Biochemist: Which surface does this 75-residue minibinder cover? Its target is a MoaD/ThiS family protein from Ignisphaera.

The target sequence is MPKILLMGSLRNIFGCAEISLDETKEMSFTELIRKLCAKDKRFEQIFEPNGAPRPGYLVLVDQVDVRIFDDMSKILVKSESVITIIPVVHGG

The starting binder is SEPEAILRIFIRAAAEFINFMKKALESGKGREALLEAIEIVKEKGSPKDYRRVERYLSTDEAIDSFIAFLRDALQ

Structure prediction before any mutation:
């Protein structure tokens, strides 16, 4: 099952450091984020409706910054994937 | 912002940068690890990226500030 690692202040906001996602099939990053926000509205503060991280958040899929891709819908999230969310609000 | 841009440069150039820095910060070796990461950017990053990192981290005060930023962000 893919998992989300929450770093920095996000651990206090969510009350945990890790969330396991109940997904057994591979899917695109944008589809996964859309599903995630539908199930847990707290993620709307991190992601725009199209799945893009909002300003002040750095998001990695398997330690690769999602913003380096021209099209995030092409990023494949696998069952063993780790999504890391790092708040960088005051540092940019 | 500039600290975020610098962090993204390190992540692009150095595989496992986040895990590497977390471990180094926990052991009190953040400055040493950051200096190693700068050399990786020099070797594997674009010249533009290296110049930006070098300019930003050019003083001890800037390095200390960036380490504090990392410690807060990566806790």
């Amino acid at each position: 099952m893919p998992k989300i690692l929450l770093m920095g202040s996000l651990r206090n906001i969510f009350g945990c450091a890790e969330i396991s996602l109940d997904e057994t099939k591979e899917m695109s990053f944008t589809e996964l984020i859309r599903k995630l926000c539908a199930k847990d509205k707290r993620f709307e503060q991190i992601f725009e409706p199209n799945g893009a991280p909002r300003p002040g958040y750095l998001v990695l899929v398997d330690q690769v910054d999602v913003r380096i891709f021209d099209d995030m819908s092409k990023i494949l999230v696998k069952s063993e994937s780790v999504i890391t969310i790092i708040p960088v609000v005051h540092g940019g | 912002s500039e600290p975020e841009a610098i962090l993204r440069i390190f992540i692009r150039a150095a595989a496992e940068f986040i895990n590497f820095m977390k471990k180094a910060l926990e052991s009190g070796k953040g400055r040493e690890a950051l200096l190693e990461a700068i050399e990786i950017v020099k070797e594997k990053g674009s010249p533009k990226d290296y110049r930006r990192v070098e300019r930003y981290l050019s003083t001890d005060e800037a390095i200390d500030s960036f380490i504090a930023f990392l410690r807060d962000a990566l806790q």

Structural biologist: It covers a hydrophobic patch of strands bearing the target's Leu58, Leu60 and Ile86, along with nearby loops and the C-terminal tail. All the structures and binding outcomes here come from computation rather than measurement.

Biochemist: The first step makes S1H and A73L. The binder's Ser1 hydrogen-bonds to the backbone of target Gly91 and Gly92, and Ala73 makes a backbone hydrogen bond with target Gly8. What happens?

Structural biologist: Computed binding goes down, so the starting design remains the current lead. His1 meets target His90, and Leu73 lies against target Ile86 and Val88. But positions 73 and 75 both lose their backbone bonds to Gly8, and binder Ile18 trades target Met7 for Leu60. The added packing may not repay the lost hydrogen bonds.

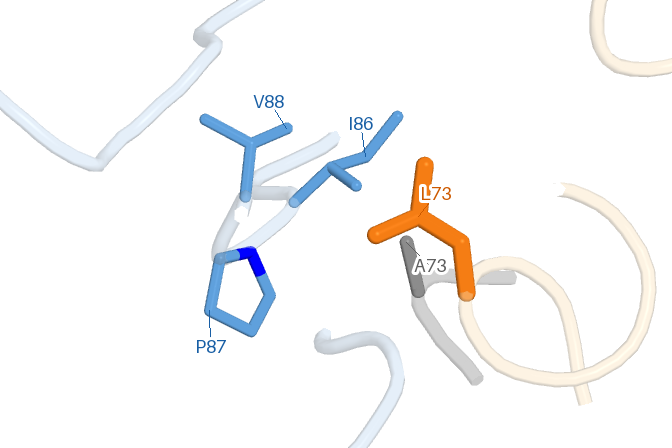
A73L, with the old side chain in gray, the new one in orange, and target Ile86, Pro87 and Val88 in blue. In every panel, a dashed line is a polar contact in that particular model; the description keeps to bonds found in a majority of the models.

Biochemist: What about I18P with I63K? Ile18 rests against target Met7 and Ile86, while Ile63 has no consistent target contact.

Structural biologist: The calculation strongly disfavors the pair and cannot place the binder reliably. Proline may distort the second helix, or lysine may disturb the binder's own packing.

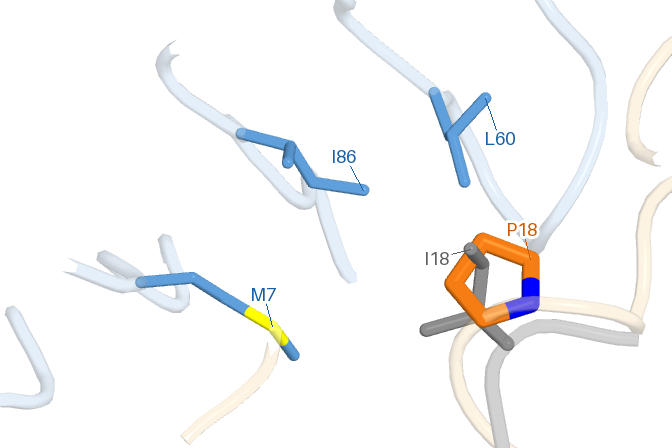
I18P beside target Met7, Leu60 and Ile86.

Biochemist: Next, I18L comes with I11A. Ile11, in the first helix, sits on target Leu58 and Leu60.

Structural biologist: This underperforms badly in silico, with no dependable complex to inspect. Alanine is probably too short to cover the two leucines, although the altered branching at position 18 could contribute.

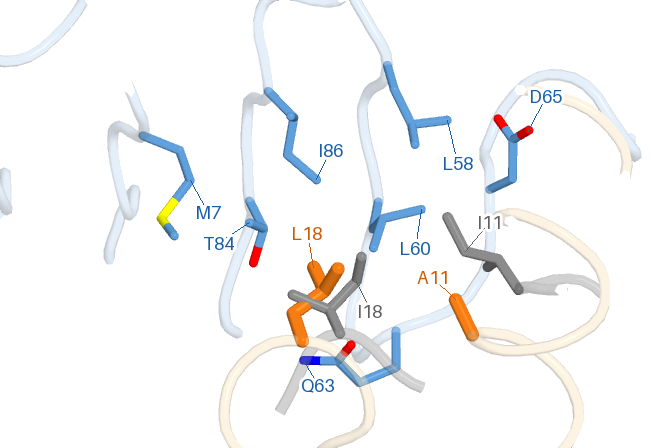
I18L and I11A facing target Met7, Leu58, Leu60 and Ile86.

Biochemist: And S1K with R8F? Ser1 bonds to the target's tail, and Arg8 forms a salt bridge with target Asp65 while lying against the like-charged Arg67.

Structural biologist: Computed binding drops sharply, and the binder's position becomes uncertain. Phenylalanine removes any repulsion from Arg67, but it cannot pair with Asp65, which may matter more.

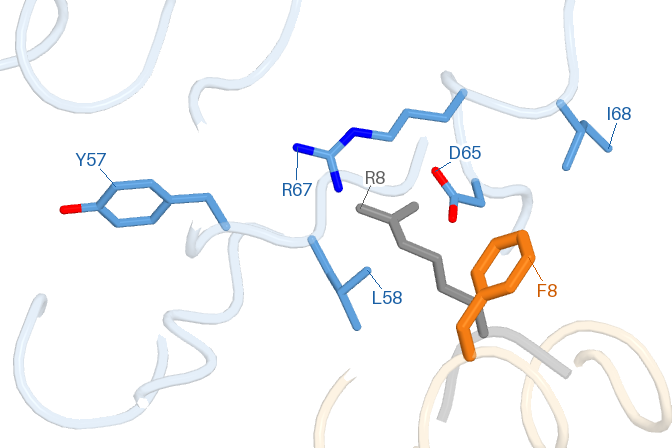
R8F among target Tyr57, Leu58, Asp65 and Arg67.

Biochemist: How do A14N and Q75E fare? Ala14 is a loop residue with no regular target partner, and the terminal Gln75 has a backbone hydrogen bond with target Gly8.

Structural biologist: They are favored by the calculation, and both enter the current lead. Asn14 still has no regular partner, while Glu75 only grazes target Gly8 and Arg11. A negative charge near that arginine might help, but the contacts do not clearly explain the gain.

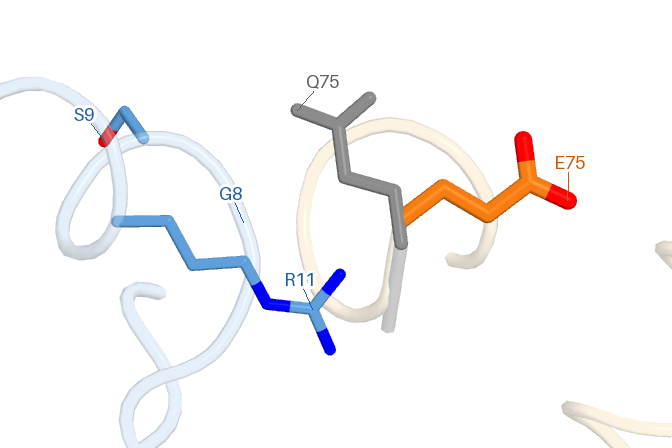
Q75E near target Gly8, Ser9 and Arg11.

Biochemist: On that background come S1Y and R8Y. Ser1 now just brushes target Gly91, and Arg8 leans on target Leu58 and Arg67 while bridging to Asp65.

Structural biologist: The variant underperforms by a wide margin in silico, and no trustworthy arrangement emerges. Tyrosine can donate a hydrogen bond, but it lacks the positive charge and flexibility that seem to suit Asp65.

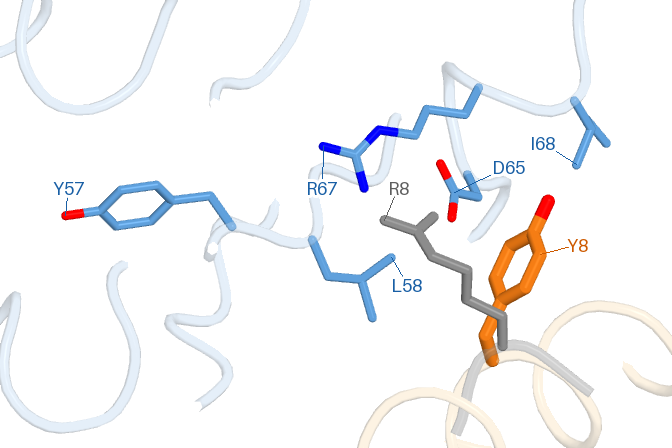
R8Y with target Tyr57, Leu58, Asp65 and Arg67.

Biochemist: What of R8M with A73Y, replacing the salt-bridging arginine and the alanine that bonds to target Gly8?

Structural biologist: They are heavily disfavored by the calculation, leaving the new contacts unknown. Methionine keeps a long, flexible chain but has no charge. Tyrosine may also be too bulky where the two backbones approach each other.

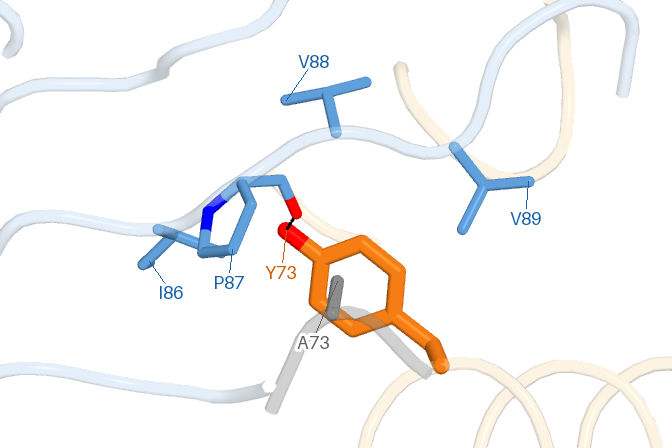
A73Y alongside target Ile86, Pro87, Val88 and Val89.

Biochemist: The next step puts N19P and K22I in the second helix. Asn19 skims target Gln63, and Lys22 contacts target Met7 close to Arg11.

Structural biologist: Computed binding goes up, and both mutations are carried forward. Pro19 still skims Gln63, and Ile22 makes only light contact with Met7. With no packing gained, relief of the repulsion between lysine and Arg11 is a plausible reason, though the proline could play a part.

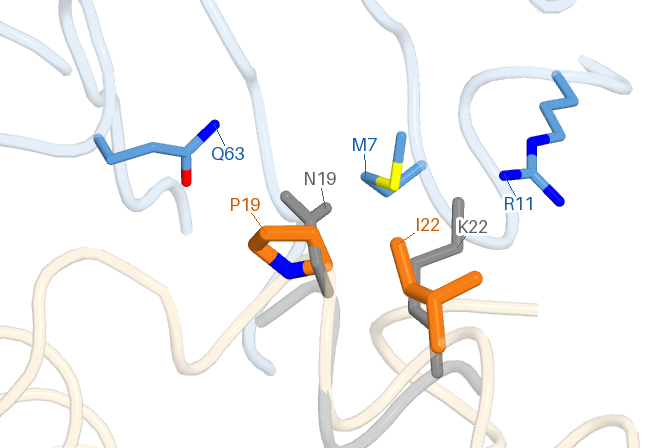
K22I and N19P opposite target Met7, Arg11 and Gln63.

Biochemist: Then P19Y and A73R? Pro19 sits at the edge of target Gln63, and Ala73 still has its backbone bond to Gly8.

Structural biologist: That design falls far below the current lead in computed binding, and its placement is unreliable. A long, charged arginine may fit poorly beside the target's nonpolar Ile86 and Pro87, but its effect cannot be separated from the tyrosine's.

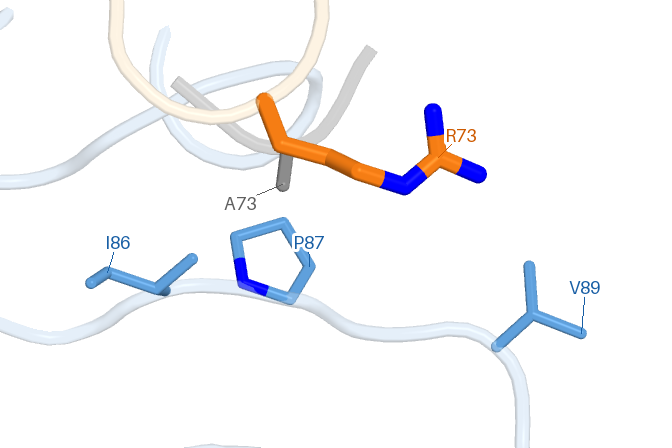
A73R next to target Ile86, Pro87 and Val89.

Biochemist: Suppose E16G accompanies P19N. Glu16 has no lasting target contact, and position 19, by target Gln63, returns to its original residue.

Structural biologist: Computed binding is essentially unchanged, so the current lead stays. Gly16 and Asn19 both brush Gln63, and binder Ile18 gains contact with target Leu60. This hints that Pro19 is dispensable, unless the glycine compensates for its loss.

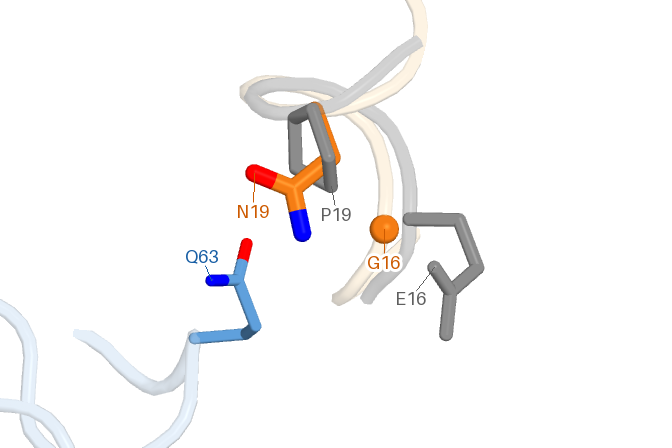
P19N and E16G around target Gln63.

Biochemist: What happens with E4L and A73I? Glu4 lies against target Val88, and Ala73 is bonded to target Gly8.

Structural biologist: The calculation disfavors them strongly and gives no clear binding mode. Isoleucine branches close to the backbone and might obstruct the approach to Gly8. Leucine looks like a reasonable partner for valine, but its own effect is hidden in the pair.

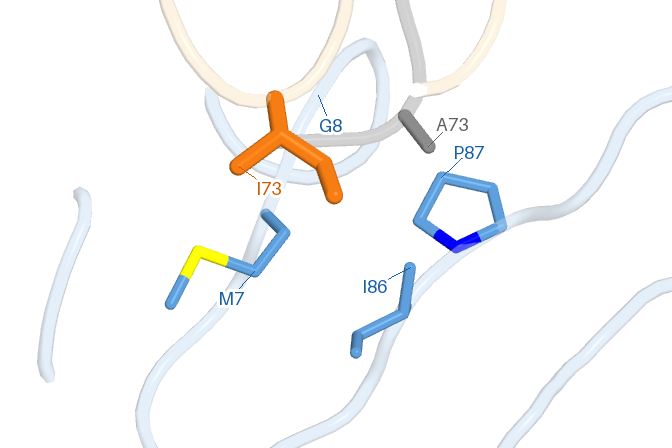
A73I amid target Met7, Gly8, Ile86 and Pro87.

Biochemist: And A73G at that same backbone contact, together with A15I? Ala15, in a loop, only grazes target Gln63.

Structural biologist: Computed binding goes down steeply, without a credible model of the complex. Crowding cannot explain a problem with glycine, which may instead loosen the helix that presents the backbone to Gly8. The larger residue at position 15 could also be responsible.

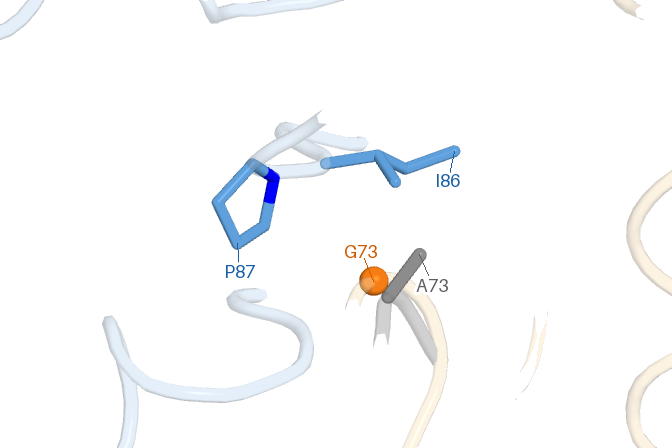
A73G by target Ile86 and Pro87.

Biochemist: Now I18W and L74Y. Ile18 and Leu74 both contact target Ile86, and Leu74 also makes a backbone hydrogen bond to target Arg11.

Structural biologist: The pair greatly underperforms in silico. Yet Trp18 reaches target Met7 and Ile86, while Tyr74 keeps the Arg11 bond and adds a backbone bond with Gly8. Position 74 does lose its packing against Ile86, so the large rings may fit this patch less well despite the new contacts.

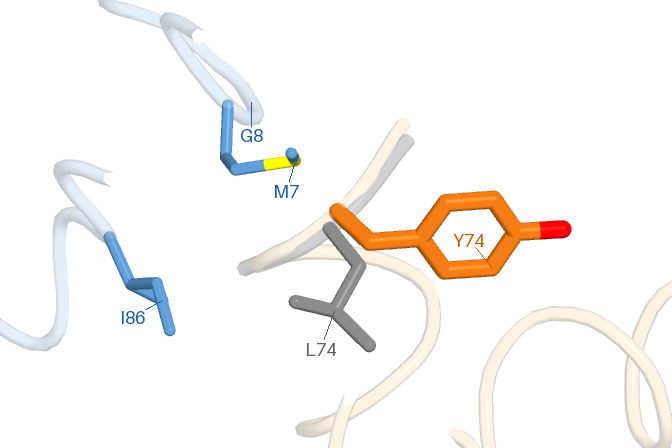
L74Y close to target Met7, Gly8 and Ile86.

Biochemist: How about S1N and R8N? Ser1 lightly touches target Gly91, and Arg8 contacts target Leu58 and pairs with Asp65.

Structural biologist: Computed binding is much lower. Asn1 brushes target Val88 and Asn8 hydrogen-bonds to Asp65, but binder Ile11 loses both target Leu58 and Leu60. A short, neutral side chain apparently cannot replace arginine, which may help seat the first helix on those leucines.

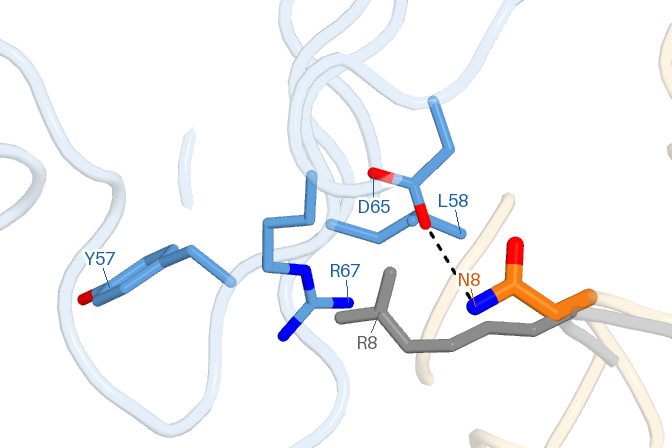
R8N facing target Tyr57, Leu58, Asp65 and Arg67.

Biochemist: What do E4Q and I11M do? Glu4 meets target Val88, and Ile11 covers the two target leucines.

Structural biologist: They are strongly disfavored by the calculation, and the interface cannot be read with confidence. Flexible methionine may fill the site less snugly than branched isoleucine. Losing the glutamate's charge near target Arg67 might also cost something.

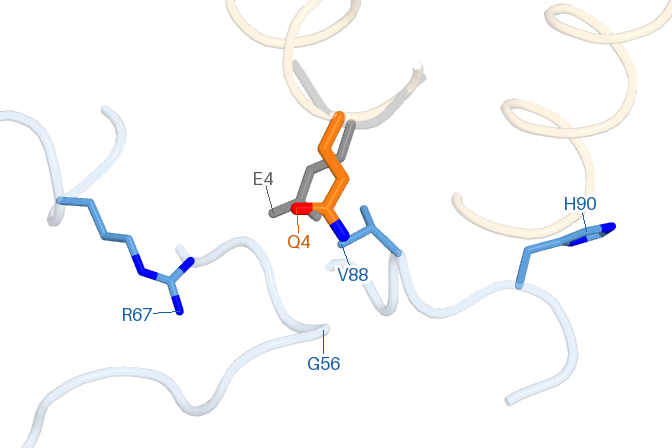
E4Q with target Gly56, Arg67, Val88 and His90.

Biochemist: And F10L with I18V? Phe10, in the first helix, has no persistent target contact, while Ile18 rests on target Ile86.

Structural biologist: This outperforms the current lead in silico and replaces it. Leu10 has no persistent contact either, and Val18 only skims target Leu60, Gln63 and Ile86. The contacts do not explain the gain, though smaller side chains might let the helices settle better.

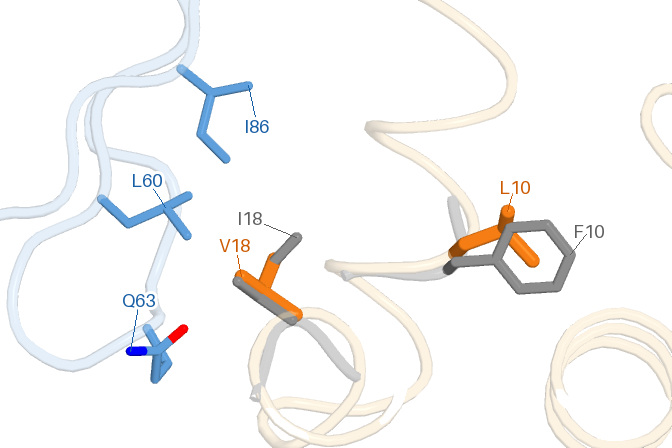
I18V and F10L, shown with target Leu60, Gln63 and Ile86.

Biochemist: Which design is best overall?

Structural biologist: That one, which carries F10L, A14N, I18V, N19P, K22I and Q75E. It far outperforms the start in silico, and its interface is predicted with confidence.

Its sequence is SEPEAILRILIRANAEFVPFMIKALESGKGREALLEAIEIVKEKGSPKDYRRVERYLSTDEAIDSFIAFLRDALE

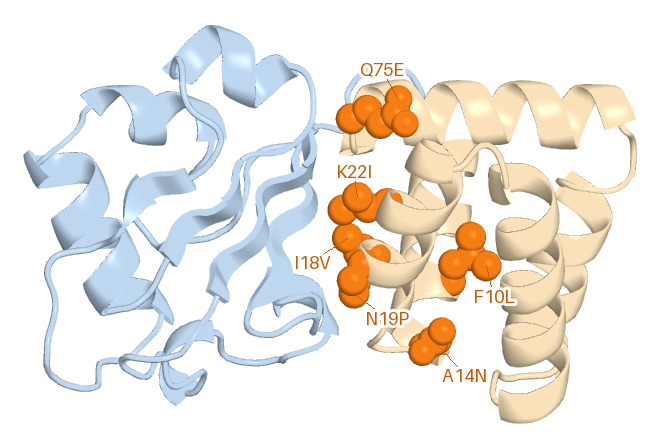
The whole final complex, with the target in pale blue, the binder in pale orange, and side chains that differ from the start as orange spheres.

Biochemist: So what does this target want from a binder?

Structural biologist: The predictions favor keeping the central contacts and adjusting their surroundings. In the binder's first helix, that means aliphatic Leu7 on target Leu58, branched Ile11 on Leu58 and Leu60, long, positive Arg8 paired with Asp65, and Glu4 against Val88. In its last helix, Phe69 covers target Val88, small, helix-friendly Ala73 bonds to the Gly8 backbone, and Leu74 contacts Ile86 while its backbone bonds to Arg11.

Around these, the favored designs have a modest aliphatic residue at binder position 18, a neutral one at 22 and an acidic one at 75. The predictions argue against removing the charge at 8, replacing Ile11 or Ala73, or placing large aromatics at 18 and 74 together. Since every step changes two residues, each single-position preference remains an inference.